The surface this antibody Fv covers is a patch of strands and loops on a DUF5753 domain-containing protein from Nocardia. None of these binders was made or tested; structures and outcomes alike are computed.

Target sequence: MATNAVDVREYPLLGGQTAYAVTRGTHTILVTPPSRISSPTHWEIWRLRSSCTLARARTAAEGIEHAHAILTR

Starting Fv: VH: EVQLVQSGAEVKKPGESLKISCKGSGYIFRIFYIGWVRQMPGKGLEWMGIIDPNKSITRYSPSFQGQVTISADKSISTAYLQWSSLKASDTAMYYCARIGRWQGAMDFWGQGTLVTVSS VL: DIQMTQSPSSLSASVGDRVTITCRASQSVSNYLNWYQQKPGKAPKLLIYAASSLYSGVPSRFSGSGSGTDFTLTISSLQPEDFATYYCQQDYNLPFTFGQGTKVEVK

Structure prediction before any mutation:
Amino acid sequence: MATNAVDVREYPLLGGQTAYAVTRGTHTILVTPPSRISSPTHWEIWRLRSSCTLARARTAAEGIEHAHAILTR
Amino acid sequence: EVQLVQSGAEVKKPGESLKISCKGSGYIFRIFYIGWVRQMPGKGLEWMGIIDPNKSITRYSPSFQGQVTISADKSISTAYLQWSSLKASDTAMYYCARIGRWQGAMDFWGQGTLVTVSS
Amino acid sequence: DIQMTQSPSSLSASVGDRVTITCRASQSVSNYLNWYQQKPGKAPKLLIYAASSLYSGVPSRFSGSGSGTDFTLTISSLQPEDFATYYCQQDYNLPFTFGQGTKVEVK
Repeated sequence: MATNAVDVREYPLLGGQTAYAVTRGTHTILVTPPSRISSPTHWEIWRLRSSCTLARARTAAEGIEHAHAILTR
Repeated sequence: EVQLVQSGAEVKKPGESLKISCKGSGYIFRIFYIGWVRQMPGKGLEWMGIIDPNKSITRYSPSFQGQVTISADKSISTAYLQWSSLKASDTAMYYCARIGRWQGAMDFWGQGTLVTVSS
Repeated sequence: DIQMTQSPSSLSASVGDRVTITCRASQSVSNYLNWYQQKPGKAPKLLIYAASSLYSGVPSRFSGSGSGTDFTLTISSLQPEDFATYYCQQDYNLPFTFGQGTKVEVK
């Protein structure tokens, strides 16, 4: 059992969009698509239990890369 | 399983305050919006407003701006609808519903909270 | 604000009938139009989102069509459990708004 492995879980959403949960050990970072109220132009990268945006991205892949980089520092 | 469970029915007098709740479970609460919908007796559905429970950002329908307060406590996966001074015209069924950040359909609804305001 | 007007306000139908309900927006809402079913004493249920996408678990006799300002909900062969009130709702712009509802009653 490798607690240092990075796991990416998909959360399908209405309208063909997907959110991602990127986890290493007990740390989870959410990668969420642009939203109508909060972030209409970019993906957001944020810790599961924090309201602070850690990073922004133009694509899902870029967002997952940011999450991975944060978790492996 | 996704559920939204609302607080129980309320019987109030005009001028009293009230805060009703909507607790979400079975999903990641903070990645969805919560909306509130009023249905007066025998009438249709009225959209009241929406909250991003992660950032505590709200938007109200103009008819409800200044009349109610929508809030959330994401640490207990709960949204609230609150009146500082109830009127008889506030008598209605109140629903909460989950709203996607990206697709604004209300895919899961609470069971409703009946609020009765009479002298 | 975008006003949603449903037609008709009520209708009477028999099991097996094809039922058509229309919804008109006061300005274009593209395909950002949802349909809900509500039975007495119960919360609404989502049927159709994005004008024509069938929500999970909804019977295929329900379909939605339209874009822009004119939308239609169709029930191809009415079943006993389909007697209910139906609402359209736009999610194109805040505030979101509902149509006034269409009650489908037994003939």

H: and L: mark the binder's heavy and light chains, each numbered sequentially; unprefixed residues belong to the target. Each trial modifies the reference, the best design so far, and is compared with it.

## Trial 1

In CDR-H3, H:W102 lies against Q17 and S35, and H:Q103 against L14. Do H:W102F and H:Q103D make a stronger binder? No, a weaker one is predicted. The variant has no reliable placement on the target. Both side chains shrink and may lose their reach, but their effects cannot be separated.

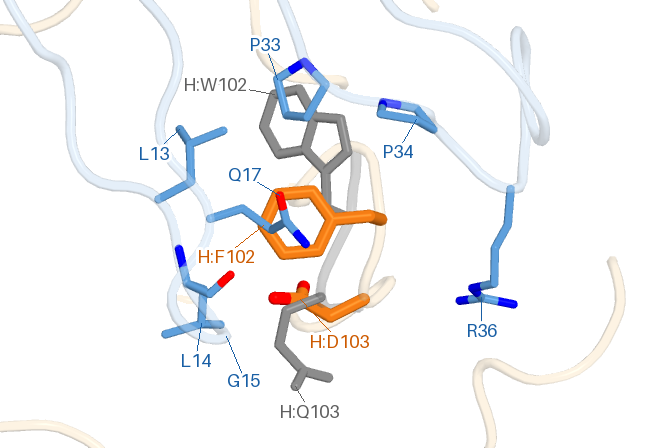
H:W102F and H:Q103D near L14, Q17 and R36, with old side chains gray, new ones orange and target residues blue. The close-ups each come from a single predicted structure, whose polar contacts are dashed; the discussion ignores those that don't recur across predictions.

## Trial 2

H:F32 rests on L13, while H:Y33 hydrogen-bonds to S35 and the I37 backbone and leans on I37. Are H:F32R and H:Y33R bad news for binding? Yes, predicted binding suffers badly. No dependable pose emerges. Two arginines probably replace aromatic rings poorly against these hydrophobic residues.

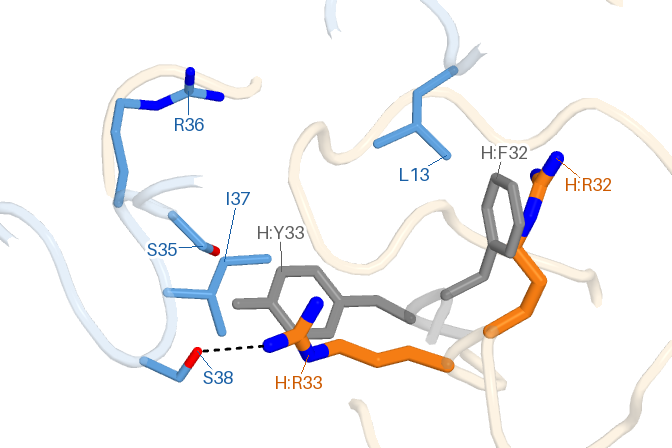
H:F32R and H:Y33R with L13, S35 and I37.

## Trial 3

The framework residue L:Y49 sits against L14. Does L:Y49A impair binding? Yes, predicted binding is impaired. The pose becomes uncertain, plausibly because a methyl group cannot cover the leucine as a ring does.

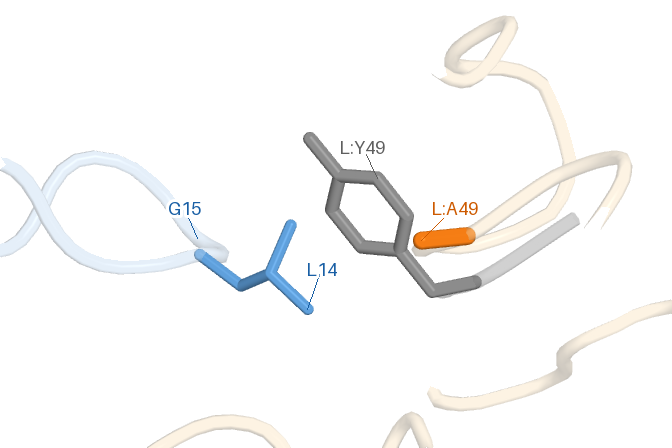
L:Y49A beside L14 and G15.

## Trial 4

H:N54, in CDR-H2, touches W46 and S51. Would you expect H:N54I to destabilise the complex? No, the complex is likely stabilised, and this variant becomes the reference. Isoleucine keeps the same partners, and its hydrocarbon probably suits the tryptophan ring better than an amide does. Elsewhere, H:Q103 reaches G15, L:F96 meets I37, and the L:Y92 backbone hydrogen-bonds to R36.

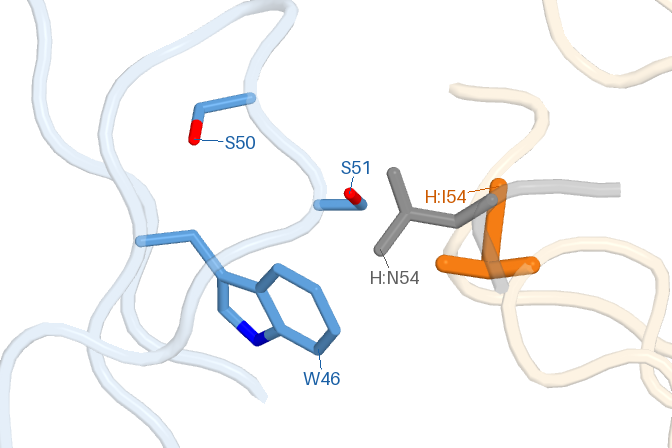
H:N54I with W46, S50 and S51.

## Trial 5

H:Y33 now hydrogen-bonds to S35 and the S39 backbone and contacts I37 and S38; H:G100 just grazes I37. How do H:Y33K and H:G100P change affinity? They probably lower it sharply. The model finds no trustworthy arrangement. Lysine gives up the ring and hydroxyl, while proline may distort CDR-H3; either could be responsible.

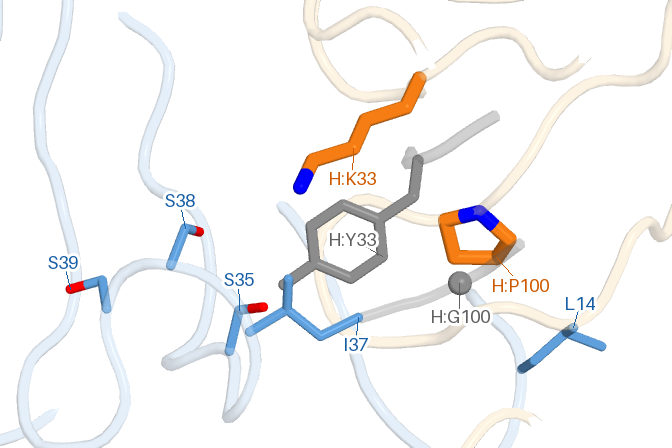
H:Y33K and H:G100P among L14, S35, I37 and S39.

## Trial 6

H:A105 brushes L14, and L:D91 holds R36 through a salt bridge and a backbone hydrogen bond. Is the variant with H:A105G and L:D91N a stronger binder? No, it is predicted to be far weaker. Glycine still brushes L14 and asparagine keeps the backbone bond, but the salt bridge disappears. That lost charge pair is the likelier cause, though glycine may also loosen the loop.

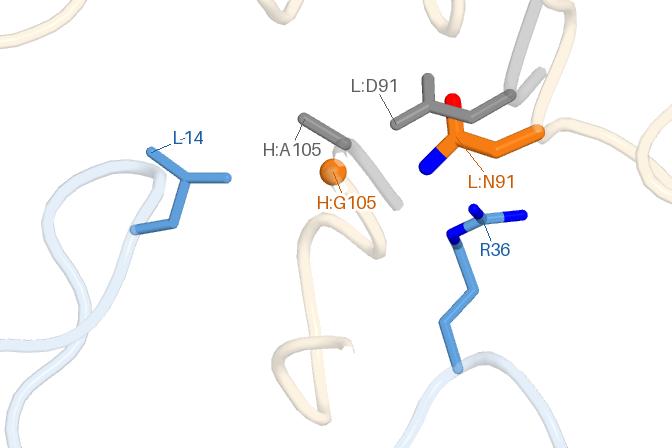
H:A105G and L:D91N with L14 and R36.

## Trial 7

H:R30 lies along L30 and W46 and hydrogen-bonds to the S50 backbone. Is H:R30V bad news for binding? Yes, modelled binding suffers. Valine retains only W46, and H:K74 loses its contact with S51. A short, nonpolar side chain apparently cannot engage the loop beyond the tryptophan.

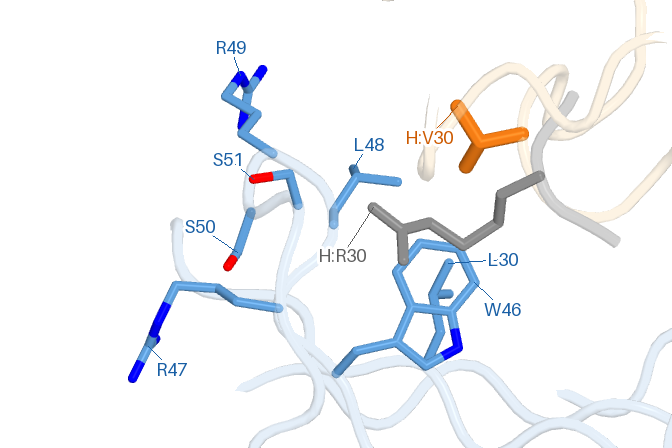
H:R30V with L30, W46 and S50.

## Trial 8

L:Y32 flanks R36, and L:L94 contacts I37. Do L:Y32D and L:L94V impair binding? Yes, severely, the prediction says. Aspartate hardly reaches R36, valine has no persistent partner, and L:F96 also leaves I37. An acid near an arginine sounds attractive, but here it seems unable to make up for the lost packing.

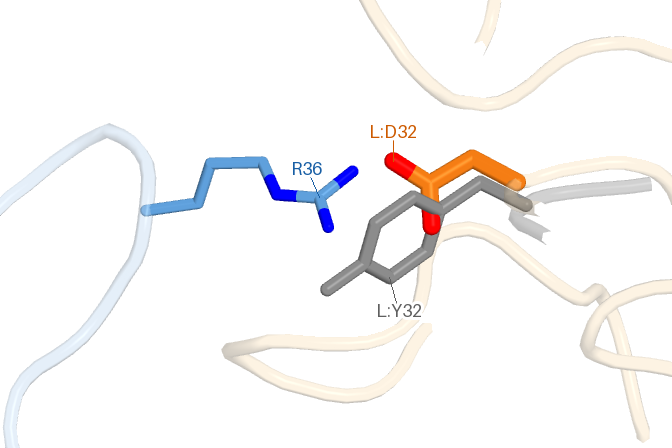
L:Y32D beside R36.

## Trial 9

H:Q103 contacts L14 and G15, and L:Y55 also presses on L14. Would you expect H:Q103D with L:Y55Q to destabilise the complex? Yes, it is likely much less stable. Its geometry cannot be assigned with confidence. Both substitutions shrink neighbours of L14, which may leave that leucine poorly covered.

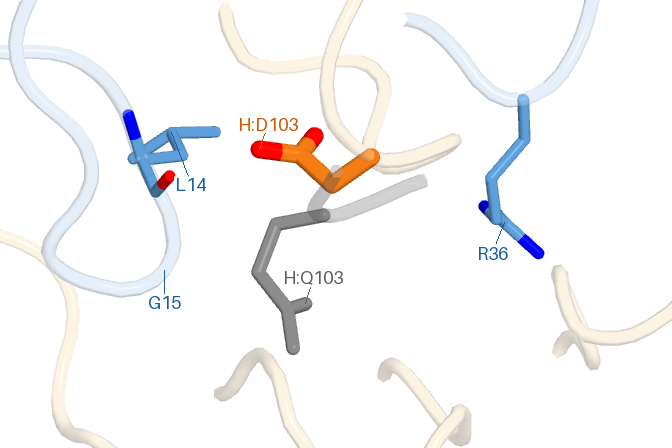
H:Q103D with L14, G15 and R36.

## Trial 10

H:G100 makes only glancing contact with I37. How does H:G100D change affinity? It probably lowers it. Yet aspartate gains contact with L14 and a hydrogen bond to its backbone, so the contacts do not explain the result. Perhaps the loop needs glycine's flexibility or small size.

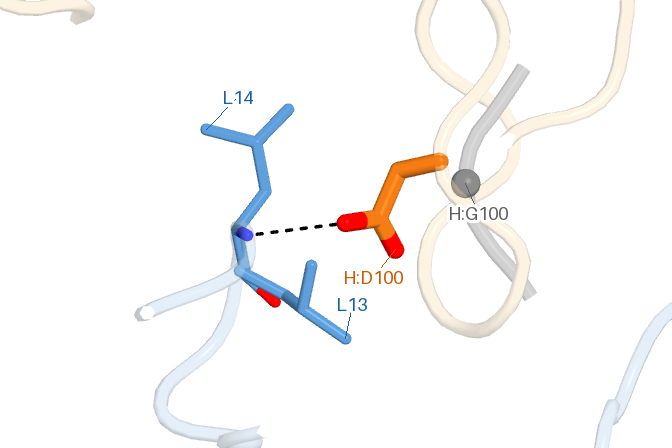
H:G100D near L13 and L14.

## Trial 11

L:D91 pairs with R36 through both charge and backbone. Is the L:D91E variant a stronger binder? No, it is computed to be weaker. Both interactions survive, but R36 loses H:W102 and its hydrogen bond to L:Y92, while H:W102 picks up L13 and P33. The extra methylene seems to disturb the fit around the arginine.

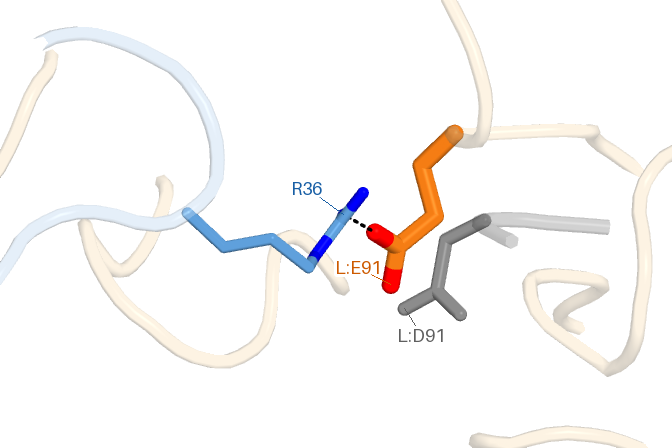
L:D91E facing R36.

## Trial 12

H:G100 skims I37, and L:Y92 bonds to R36 through its backbone. Are H:G100K and L:Y92F bad news for binding? Yes, predicted binding drops steeply. No credible pose results. Phenylalanine leaves the backbone chemistry intact, so suspicion falls on lysine replacing glycine, although this trial does not isolate it.

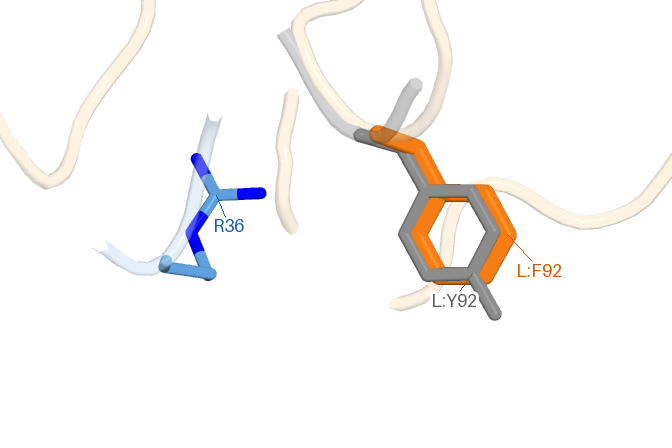
L:Y92F beside R36, with the variant laid onto the earlier design's pose.

## Trial 13

H:D52 now only grazes S39, while L:Y49 covers L14. Do H:D52S and L:Y49S impair binding? Yes, a large loss is predicted. The binder's position is left in doubt. As with alanine, removing the L:Y49 ring probably exposes L14; the contribution of H:D52S is unknown.

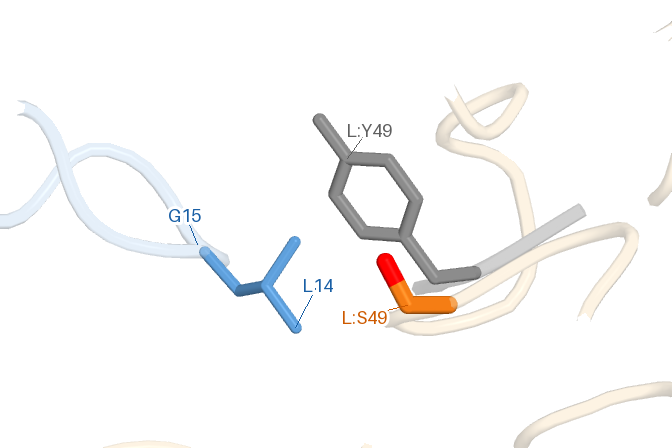
L:Y49S beside L14 and G15.

## Trial 14

H:K55 forms a salt bridge with E44, and H:I57 lightly touches S39. Would you expect H:K55N and H:I57L to destabilise the complex? No, stability likely stays about the same, and the reference is kept. Asparagine hydrogen-bonds to S39, and leucine skims S38 and S39. The new bond may offset the lost bridge, or the bridge may contribute little.

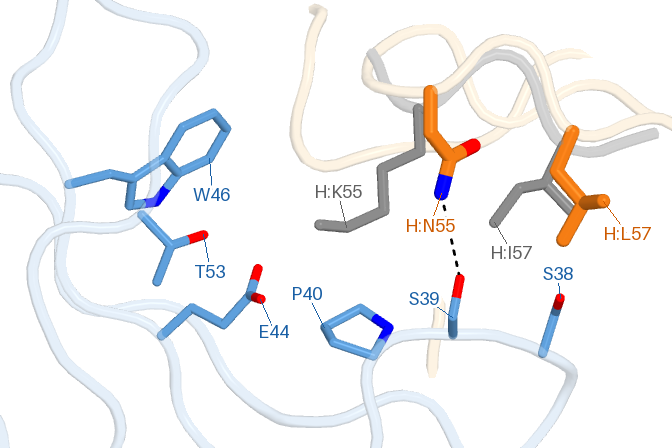
H:K55N and H:I57L near S38, S39 and E44.

## Trial 15

H:G104 has slight contact with R36 and I37, and the L:Y92 backbone bonds to R36. How do H:G104L and L:Y92L change affinity? They probably raise it, and both enter the reference. H:L104 now nestles against R36 and I37, L:L92 preserves the backbone bond, and H:I31 shifts from T32 to L13 and A19. Filling space beside the target loop is a plausible reason, though neither substitution is tried alone.

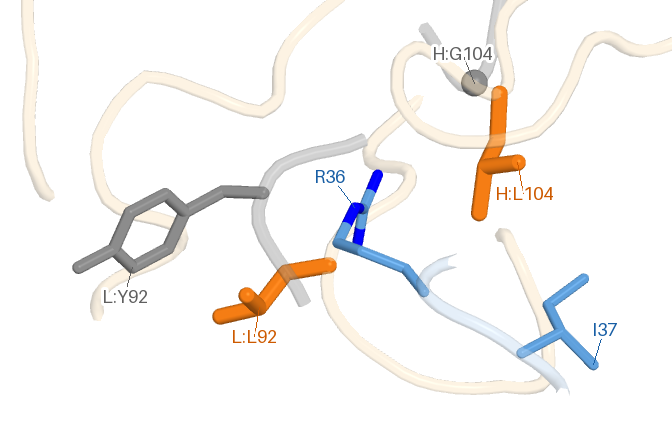
H:G104L and L:Y92L around R36 and I37.

## Trial 16

H:R30 now contacts L48 and R49 and hydrogen-bonds to the L48 and S50 backbones; H:Q103 touches L14. Do H:R30E and H:Q103E make a stronger binder? Yes, a stronger one is predicted, and it becomes the reference. H:E30 forms a salt bridge with R49 and bonds to its backbone. H:E103 stays on L14, while H:L104 loses I37. Turning like charges into opposite ones probably helps, but the pair shares the credit. With glutamate accommodated at H:103, the earlier aspartate's drawback, if any, may be its shortness.

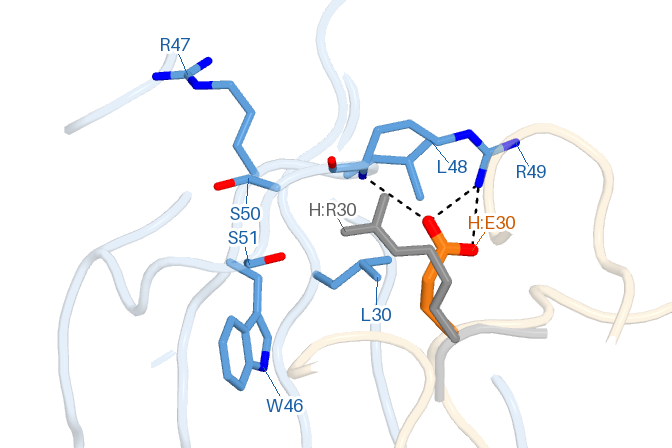
H:R30E with W46, L48, R49 and S50.

## Trial 17

L:F96 is now only marginally in touch with I37. Is L:F96M bad news for binding? No, the prediction is about neutral, and the reference stands. Methionine makes no lasting target contact, but there was probably little to lose.

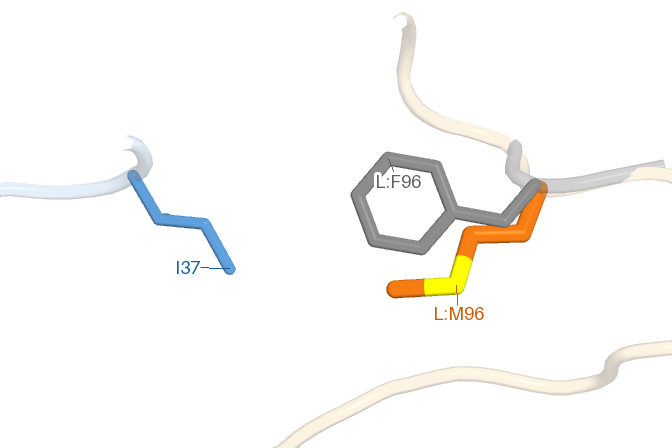
L:F96M near I37.

## What the target wants

The best design comes from trial 16 and carries H:R30E, H:N54I, H:Q103E, H:G104L and L:Y92L. It is predicted to bind far better than the start, with a confidently modelled interface.

Final Fv: VH: EVQLVQSGAEVKKPGESLKISCKGSGYIFEIFYIGWVRQMPGKGLEWMGIIDPIKSITRYSPSFQGQVTISADKSISTAYLQWSSLKASDTAMYYCARIGRWELAMDFWGQGTLVTVSS VL: DIQMTQSPSSLSASVGDRVTITCRASQSVSNYLNWYQQKPGKAPKLLIYAASSLYSGVPSRFSGSGSGTDFTLTISSLQPEDFATYYCQQDLNLPFTFGQGTKVEVK

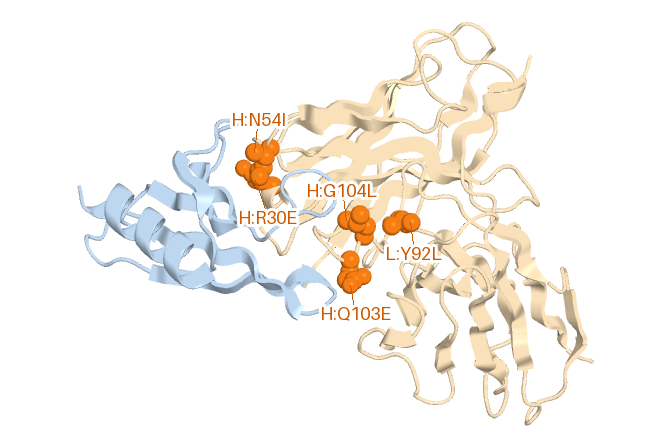
The final complex, with the target pale blue, the binder pale orange and side chains that differ from the start as orange spheres.

The predictions favor a close fit around R36: aspartate at L:91, an aromatic ring at L:32 and, with less certainty, leucine at H:104. H:R101 and H:W102 add backbone hydrogen bonds to R36 and packing along its loop. They also favor covering the exposed hydrophobic residues, with L:Y49, L:Y55 and a long side chain at H:103 on L14, H:F32 on L13, H:Y33 on I37, and isoleucine at H:54 on W46. Glutamate at H:30 complements R49, whereas the salt bridge to E44 appears replaceable.

The models argue against shrinking the contacting aromatics or making them charged, lengthening or neutralising L:D91, putting valine at H:30, and replacing H:G100. Much of this rests on paired substitutions; the most direct evidence concerns H:30, H:54, H:100, L:49 and L:91.